Q: The target is a DUF4890 domain-containing protein from Adhaeribacter.

Target sequence: MKNLIFTFALILALTSGSAFAQSGNLDSRVANTTREMSAQLGLNESEYIKLKALNRERFSKAAQITSMYSNDVAMREMKLNELQNSFETELRAFLNPKQLESYAAYKESNASFTAFSDEEKK

Starting nanobody sequence: QVQLQESGGGLVQPGGSLRLSCAASGLTFDDYLMSWYRQAPGKERELVATTYIPTGATQYADSVKGRFTISRDNAKNTVSLQMNSLKPEDTAVYYCNLVLFLPGKTERYWGQGTQVTVSS

Modelled complex:
């Protein structure tokens, strides 16, 4: 009983520390990216909230994929592509045609927006 | 390879009408956006009208709202722009544009453009 409780507390502390560091960097990236995209797409408040949630999800999952497949470039790329496809499917579900056009233009101007691998290696 | 063919441009008097058409060939997916842009001499290219094919939703520039209508023809992969109550300010080269949403990428295609001139 005492050893199991002590082991559980140690595991929780390691995961909490990792999550805190990831969350701090994550919050800044989410806020900055969502603000930039909102300006480009002309989002209303409801759409902004949806995009912020989607950006938080995709950046969080991208960090997990990068860590989980650190030694497997092919699998990492495949999982990141699947994540990007899922994100864009969700995005197209709530954007109107003018906003979709603006999104396509935003991607063309901002090639690093979808390039996870370069950020991962640095 | 997606290719776009515009037709229907020309000279018309103020208050007149024209219908532009854009036919797309080489499409392998139906998740795409078709748009009309225009560019007057010395001005930036501007979005005029756009439609998202999967939903049929449409949007227009404020300057053409109520006068222009984008629609999908019975002909597959063709969109049209009905332009009514034309003004001299509508004089421009009109470009068809297609954004194709593919897994893992987005591709953009342009037509060659068709001239619309509104003059008395």
């Amino acid at each position: 009983m005492k050893n199991l409780i002590f082991t559980f507390a140690l595991i929780l502390a390691l995961t909490s520390g990792s999550a805190f560091a990831q969350s701090g960097n994550l919050d800044s990236r989410v806020a900055n990216t969502t603000r930039e995209m909102s300006a480009q797409l002309g989002l209303n408040e409801s759409e902004y909230i949806k995009l912020k949630a989607l950006n938080r999800e995709r950046f969080s999952k991208a960090a997990q994929i990068t860590s989980m497949y650190s030694n497997d470039v092919a699998m990492r790329e495949m999982k990141l592509n699947e994540l990007q496809n899922s994100f864009e499917t969700e995005l197209r579900a709530f954007l109107n045609p003018k906003q979709l056009e603006s999104y396509a233009a935003y991607k063309e101007s901002n090639a690093s927006f979808t390039a996870f691998s370069d950020e991962e290696k640095k | 390879q997606v290719q776009l063919q515009e037709s229907g441009g020309g000279l018309v008097q103020p208050g007149g009408s024209l219908r532009l058409s854009c036919a797309a060939s080489g499409l392998t997916f139906d998740d795409y956006l078709m748009s009309w842009y225009r560019q007057a001499p010395g001005k930036e290219r501007e979005l005029v009208a756009t439609t998202y094919i999967p939903t049929g939703a449409t949007q227009y520039a404020d300057s053409v709202k109520g006068r222009f209508t984008i629609s999908r023809d019975n002909a597959k992969n063709t969109v049209s722009l009905q332009m009514n109550s034309l003004k001299p300010e509508d004089t421009a080269v009109y470009y068809c544009n297609l954004v194709l949403f593919l897994p893992g990428k987005t591709e953009r295609y342009w037509g060659q453009g068709t001239q619309v001139t509104v003059s008395s």

A: All structures and effects on binding described here come from computational prediction, with no laboratory measurement behind them.

Q: With each chain numbered sequentially, what do the binder replacements Gln59His, Phe101Tyr and Pro103His do in the first round?

A: Gln59 in CDR2 rests against target Asn96, Pro97 and Lys98. In CDR3, Phe101 contacts target Arg92 and Pro103 grazes target Asn85. The combination is predicted to weaken binding, so the starting design remains the parent sequence. His59 keeps only target Lys98, Tyr101 adds a hydrogen bond to the target's Leu100 backbone, and His103 stays peripheral. Lost contact at position 59 may outweigh the new bond.

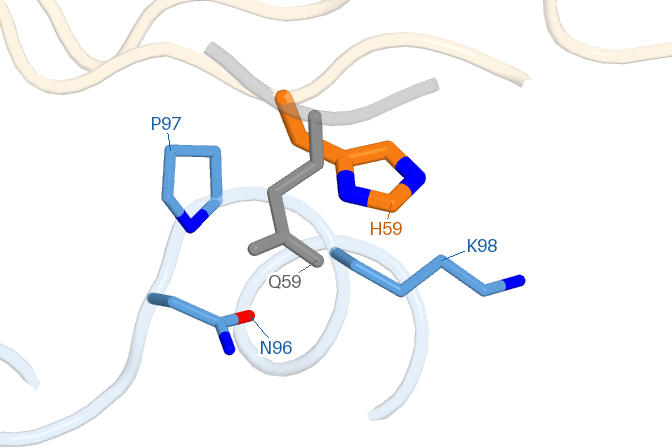
Gln59His is shown with the old side chain in gray, the new one in orange, and target Asn96, Pro97 and Lys98 in blue. The close-ups each come from a single predicted structure, whose polar contacts are dashed; the discussion ignores those that don't recur across predictions.

Q: What about Pro103Thr and Thr106Val in CDR3?

A: The old residues only brush target Asn85 and Lys107, respectively. This pair is predicted to be advantageous and enters the parent sequence. Thr103 meets target Asn81, Gln84 and Asn85, hydrogen bonding to Asn85 as binder Gly104 stops doing so. Val106 lies against target Ala104, Lys107 and Glu108. Threonine's hydroxyl plausibly suits the amide-rich patch, while valine suits alanine and the carbon stems of the charged residues.

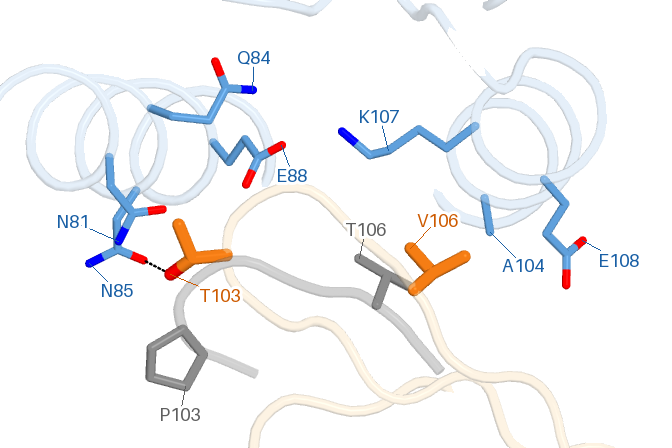
Pro103Thr and Thr106Val appear with target Asn81, Gln84, Asn85, Ala104, Lys107 and Glu108.

Q: How do Asp31Leu and Glu107Leu fare?

A: Asp31 in CDR1 forms a salt bridge with target Arg92, while Glu107 in CDR3 has no lasting target contact. The variant is a better predicted binder and becomes the parent sequence. Leu31 leans on target Arg92, binder Tyr52 loses its packing there, and Leu107 remains unengaged. The salt bridge seems dispensable, but these contacts do not explain the gain.

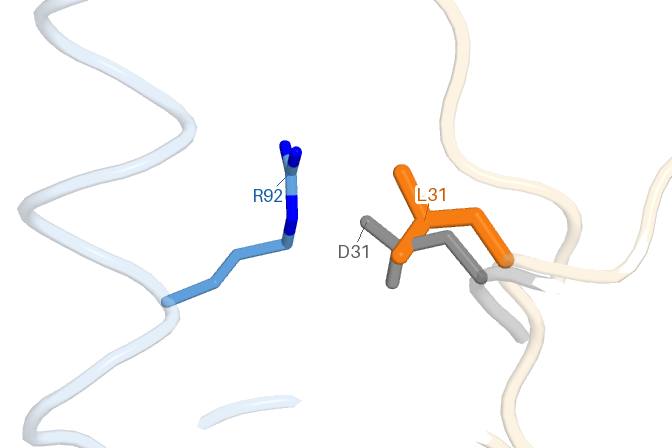
Asp31Leu is shown beside target Arg92.

Q: What happens with Tyr52Leu and Thr58Ile in CDR2?

A: Tyr52 hydrogen bonds to target Arg92 and sits against target Leu100, while Thr58 skims target Pro97. The pair is predicted to be severely damaging and is dropped. Leu52 retains only the leucine contact, Ile58 stays marginal, and binder Gln59, Val99 and Phe101 lose interactions. Without tyrosine's ring and hydroxyl, the surrounding interface may seat less well.

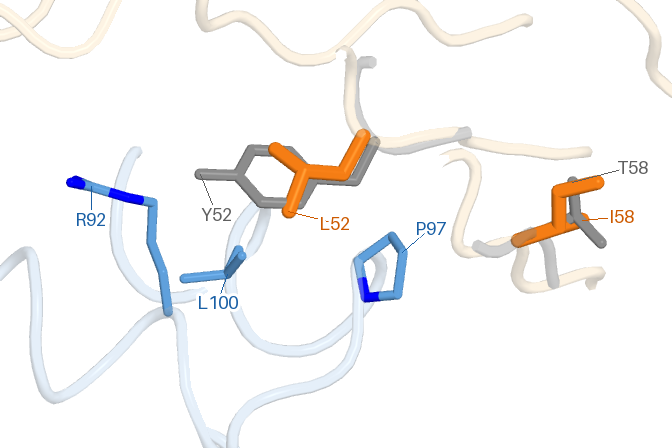
Tyr52Leu and Thr58Ile appear with target Arg92, Pro97 and Leu100.

Q: And Leu31Tyr with Thr50Ala?

A: Leu31 contacts target Arg92, and Thr50 in CDR2 contacts target Pro97 and Lys98. These replacements are predicted to be tolerated, with no clear gain, so the parent sequence stands. Tyr31 shifts to target Thr89, and Ala50 hardly reaches target Pro97. Binder Tyr37 and Tyr60 lose hydrogen bonds, perhaps offset by Tyr52 regaining its packing against target Arg92.

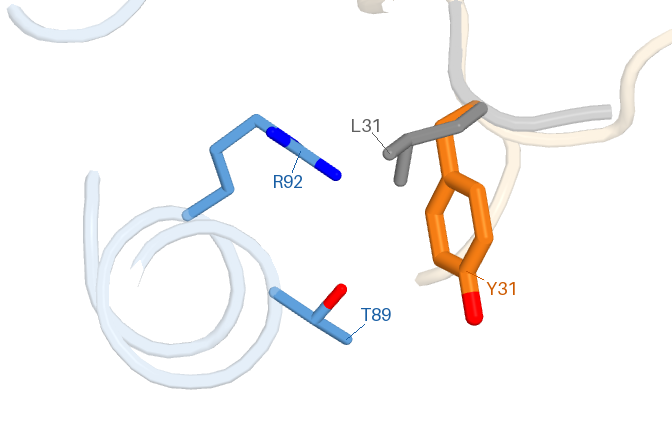
Leu31Tyr is shown near target Thr89 and Arg92, with the old binder laid onto the new pose.

Q: What comes of Phe29Ser, Thr58Val and Lys105Ser?

A: Phe29 in CDR1 has no persistent target contact, Thr58 grazes target Pro97, and Lys105 in CDR3 grazes target Lys107. Together the replacements are predicted to strengthen binding, and all join the parent sequence. Ser29 and Val58 add no contacts, Ser105 brushes target Glu88 and Lys107, and binder Leu31 loosens from target Arg92. Removing a positive charge near a target lysine might help, though the contacts offer no clear explanation.

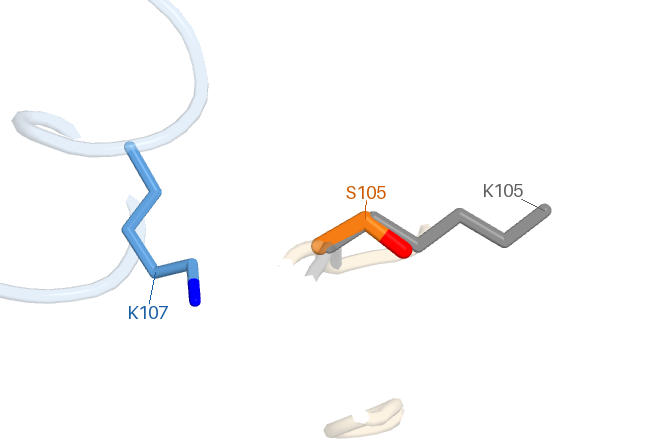
Lys105Ser is shown beside target Lys107.

Q: How does the round with Gln59Ile, Gly104Ile and Ser105Leu turn out?

A: Gln59 covers target Asn96 through Lys98 and hydrogen bonds to the Lys98 backbone. Gly104's backbone bonds to target Glu88, and Ser105 lightly touches target Glu88 and Lys107. This is a much poorer predicted binder and is set aside. Ile59 keeps the packing without the bond, Ile104 meets target Asn81 and Gln84 while its backbone switches to target Lys107, and Leu105 stays peripheral. Binder Thr103 also loses its hydrogen bond, suggesting that added bulk rearranges CDR3.

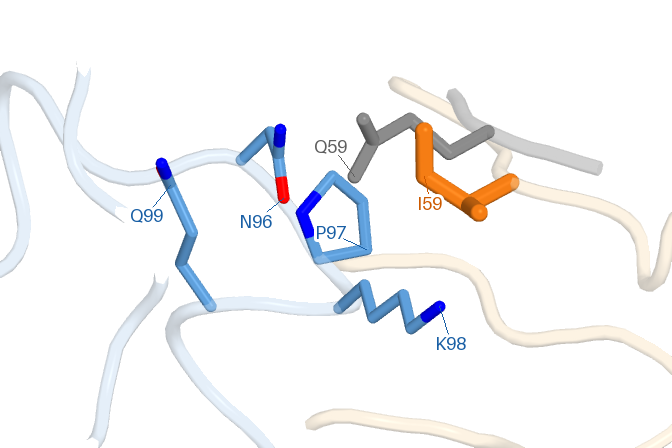
Gln59Ile appears with target Asn96, Pro97, Lys98 and Gln99.

Q: What about Val58Met, Thr103Asn and Arg108Ile?

A: Val58 skims target Pro97, Thr103 engages target Gln84 and Asn85, and Arg108 in CDR3 forms salt bridges with target Glu101 and Glu108. Predicted binding weakens sharply, leaving the parent sequence unchanged. No reliable binding arrangement emerges, so new contacts cannot be assigned. Losing the positive charge between the glutamates is a plausible cause, although it is not isolated.

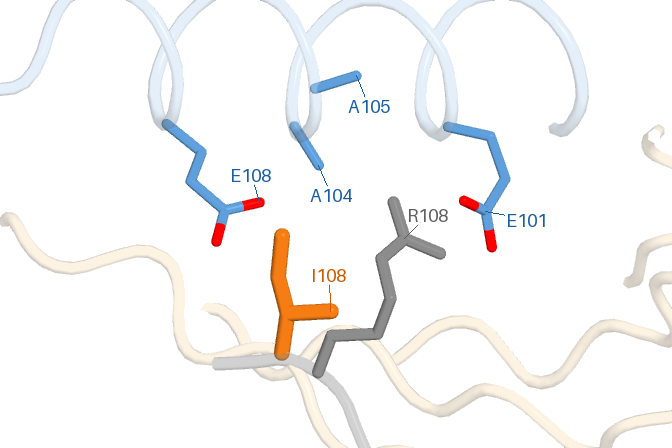
Arg108Ile is shown with target Glu101, Ala104, Ala105 and Glu108.

Q: What do Tyr52Phe and Leu102Ile do?

A: Tyr52 spans target Arg92 and Leu100, while Leu102 in CDR3 just reaches target Glu88. The pair is predicted to be highly damaging and is not kept. Phe52 contacts target Pro97 and Leu100 but cannot make the hydrogen bond to Arg92. Ile102 remains marginal, so the missing tyrosine hydroxyl is the likelier cause.

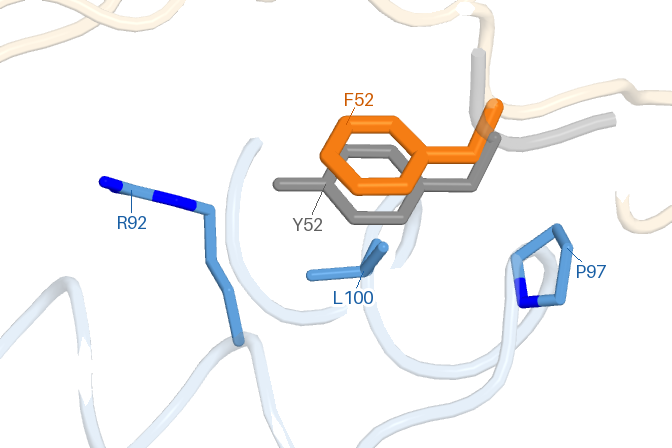
Tyr52Phe appears with target Arg92, Pro97 and Leu100.

Q: And Ser35Val with Tyr52Asn?

A: Ser35 in CDR1 brushes target Glu101, and Tyr52 holds target Arg92 and Leu100. The result is a far poorer predicted binder, so both are discarded. Val35 adds nothing, and Asn52 keeps only target Leu100. Binder Leu33, Val99 and Gly104 also lose interactions. Asparagine is polar, but probably too short to stand in for tyrosine.

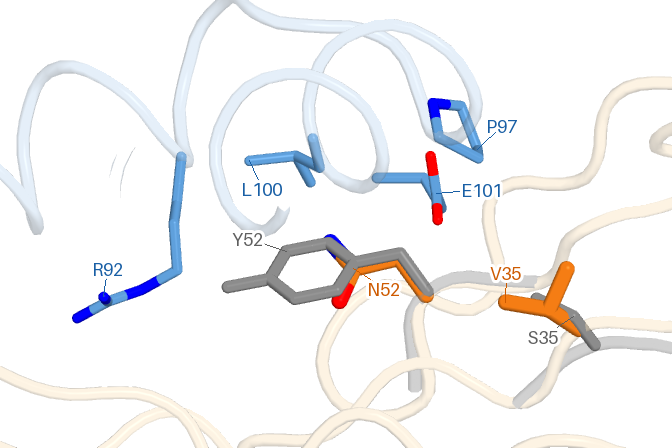
Tyr52Asn and Ser35Val are shown with target Arg92, Pro97, Leu100 and Glu101.

Q: How do Tyr52Gln and Val106Ile compare with the parent sequence?

A: There, Tyr52 engages target Arg92 and Leu100, and Val106 covers target Ala104, Lys107 and Glu108. The replacements are predicted to weaken binding greatly and are dropped. Gln52 touches target Pro97 and Leu100 without bonding to Arg92. Ile106 trades target Glu108 for Tyr103, and binder Thr103 loses its hydrogen bond. Both the missing tyrosine and a shifted CDR3 could contribute.

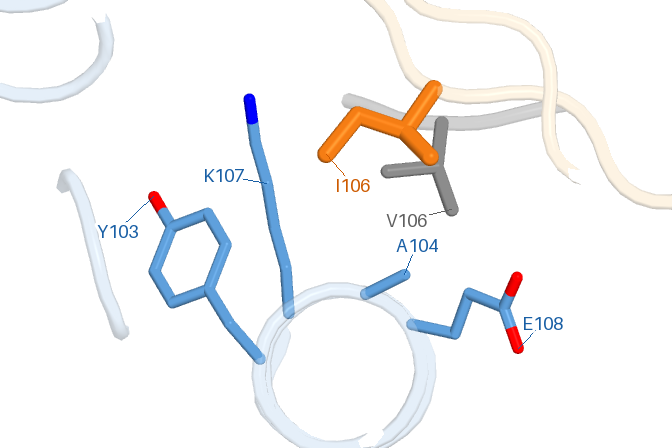
Val106Ile appears with target Tyr103, Ala104, Lys107 and Glu108.

Q: What follows from Leu33Ile, Thr50Ile and Leu102Ile?

A: Leu33 in CDR1 nestles against target Pro97, Leu100 and Glu101. Thr50 also meets that proline, and Leu102 grazes target Glu88. This set is predicted to be damaging and is not adopted. Ile33 loses the proline, Ile50 adds target Glu101, and Ile102 stays at the edge. Binder Val99 also leaves target Ala104. Shape may therefore matter here as well as hydrophobicity.

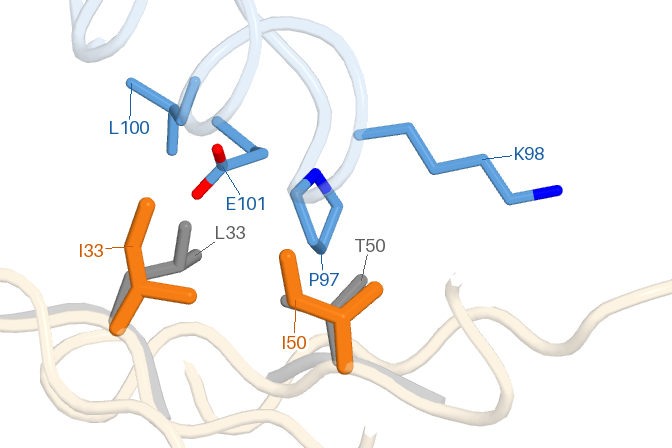
Leu33Ile and Thr50Ile are shown with target Pro97, Lys98, Leu100 and Glu101.

Q: What about Tyr52Phe, Gly104Thr and Arg108Leu?

A: Tyr52 bonds to target Arg92, Gly104's backbone bonds to target Glu88, and Arg108 pairs with target Glu101 and Glu108. Binding is predicted to weaken drastically, and the parent sequence stays. The variant's placement is too uncertain to give contacts. It may suffer from losing several polar anchors at once.

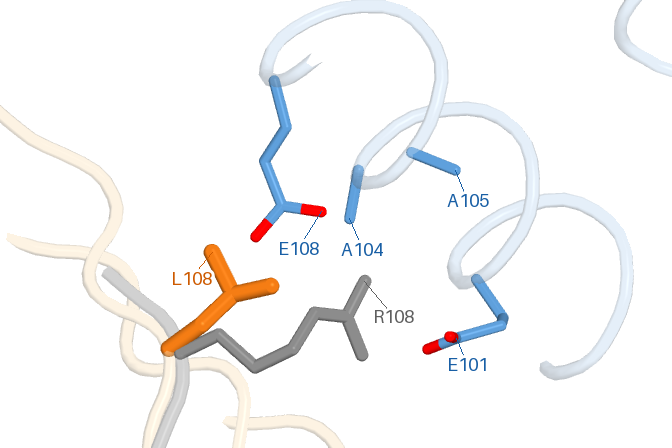
Arg108Leu appears near target Glu101, Ala104, Ala105 and Glu108, with the variant laid onto the earlier design's pose.

Q: What happens when Thr103Pro and Ser105Lys restore those starting residues?

A: Thr103 contacts target Gln84 and hydrogen bonds to target Asn85, while Ser105 skims target Glu88 and Lys107. The reversal gives a poorer predicted binder and is not retained. Pro103 and Lys105 make only glancing contacts, binder Gly104 loses its bond to target Glu88, and binder Val106 leaves target Glu108. Proline's lack of a hydrogen bond donor probably contributes.

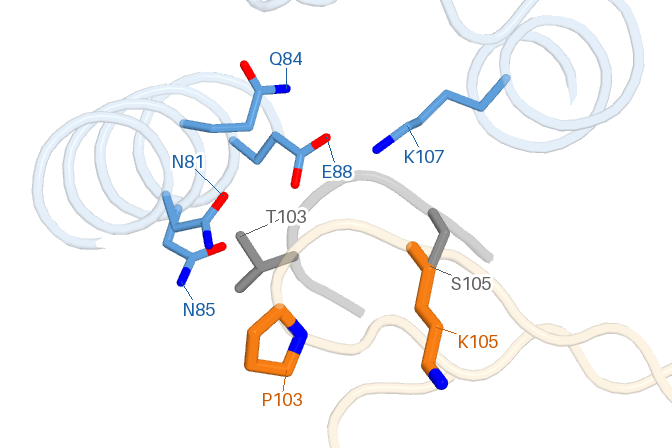
Thr103Pro and Ser105Lys are shown with target Asn81, Gln84, Asn85, Glu88 and Lys107.

Q: And if Thr103Pro comes with Ala57Ser?

A: Ala57 in CDR2 rests on target Pro97, and Thr103 on target Gln84 and Asn85. This pair is predicted to be damaging and is left out. Ser57 preserves its contact, whereas Pro103 scarcely reaches target Asn85 and binder Gly104 again loses its bond. That points toward position 103, where proline may also constrain the neighboring backbone.

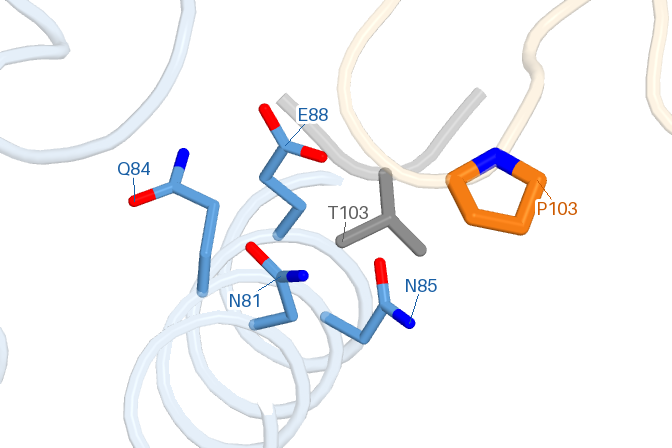
Thr103Pro appears with target Asn81, Gln84, Asn85 and Glu88.

Q: How do Ala57Ile, Phe101Met and Leu102Arg fare?

A: Ala57 touches target Pro97, Phe101 lies against target Arg92 and Leu100, and Leu102 brushes target Glu88. The variant is a much poorer predicted binder, so the parent sequence holds. Ile57 keeps its contact, Met101 retains only target Leu100, and Arg102 makes a backbone hydrogen bond with target Lys107. Binder Val99 and Arg108 lose packing. A flat ring may suit the target's arginine better than flexible methionine does, though the other replacements could matter too.

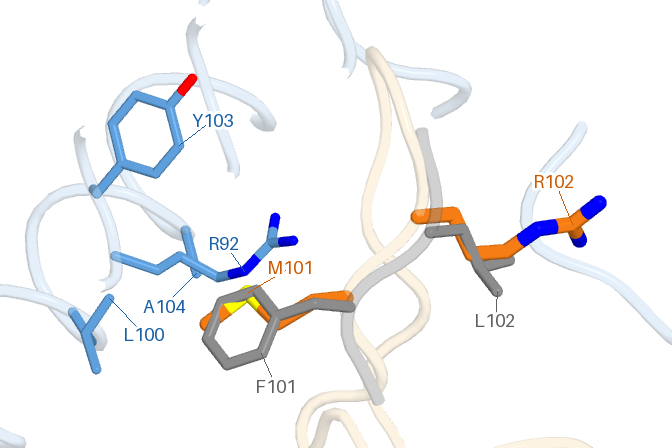
Phe101Met and Leu102Arg are shown with target Arg92, Leu100, Tyr103 and Ala104.

Q: What does Thr103Pro do alongside Val106Pro?

A: Thr103 engages target Gln84 and Asn85, and Val106 meets target Ala104, Lys107 and Glu108. The prolines are predicted to weaken binding and are not carried forward. Pro103 touches target Asn85 without a hydrogen bond, Pro106 disengages, and binder Gly104 loses its bond. Binder Leu107 moves onto target Ala104 and Lys107, apparently without making up the loss.

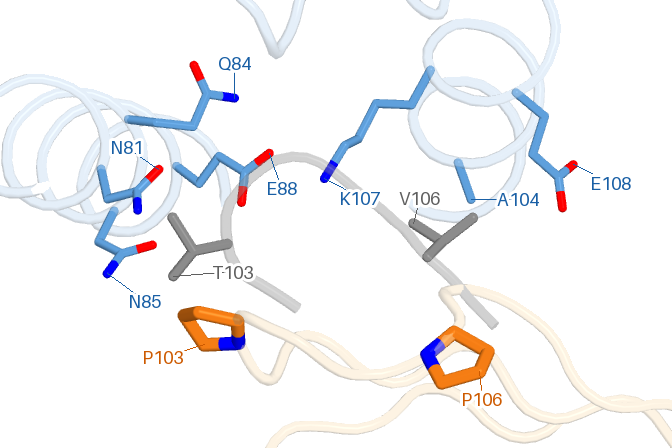
Thr103Pro and Val106Pro appear with target Gln84, Asn85, Glu88, Ala104, Lys107 and Glu108.

Q: What about Leu31Ile and Thr50Gln?

A: Leu31 grazes target Arg92, and Thr50 contacts target Pro97. Predicted binding is essentially unchanged, and the parent sequence is kept. Both new residues preserve those contacts, suggesting some freedom at these positions. Binder Tyr37 and Gln59 lose their hydrogen bonds, so neither bond appears essential.

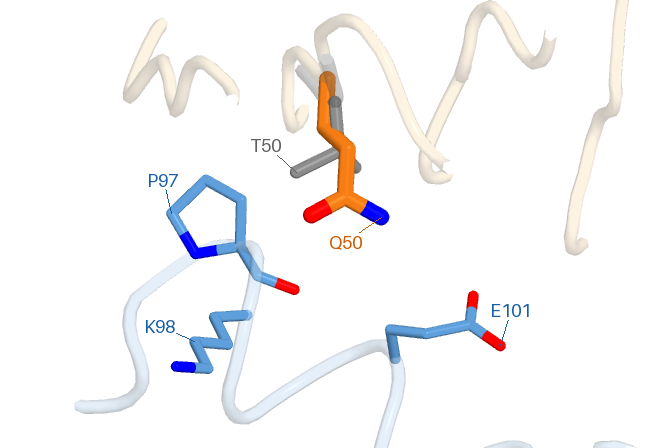
Thr50Gln is shown with target Pro97, Lys98 and Glu101.

Q: Which design comes out best overall?

A: The design from the sixth round, carrying Phe29Ser, Asp31Leu, Thr58Val, Pro103Thr, Lys105Ser, Thr106Val and Glu107Leu. It is a far better predicted binder than the start, with a confidently modelled interface.

Final sequence: QVQLQESGGGLVQPGGSLRLSCAASGLTSDLYLMSWYRQAPGKERELVATTYIPTGAVQYADSVKGRFTISRDNAKNTVSLQMNSLKPEDTAVYYCNLVLFLTGSVLRYWGQGTQVTVSS

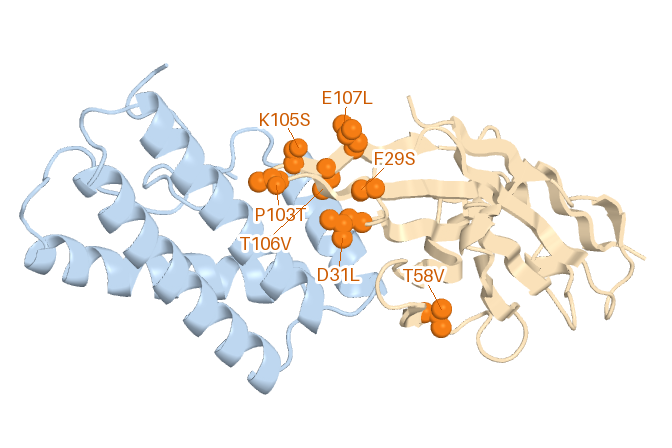
The whole final complex is shown with the target in pale blue, the binder in pale orange, and side chains that differ from the start as orange spheres.

Q: What does this target want from a binder?

A: The predictions favor close packing on its helices, combined with well-placed polar groups. Because replacements always come in groups, each residue's role is an inference.

The strongest patterns favor binder Tyr52, whose ring meets target Leu100 while its hydroxyl reaches target Arg92, and binder Thr103, a small hydrogen bonding residue for target Asn85. Elsewhere in CDR3, the predictions favor aromatic Phe101 against target Arg92 and Leu100, flexible Gly104 beside target Glu88, compact Val99 and Val106 around target Ala104, and positive Arg108 between target Glu101 and Glu108. Binder Leu33, Thr50, Ala57 and Gln59 surround target Pro97, while framework Tyr37 bonds to target Glu101.

Binder positions 31 and 50 allow some variety. The predictions argue against replacing Tyr52, even with phenylalanine, putting proline at 103, enlarging Gly104, or exchanging Arg108 for a hydrophobic side chain.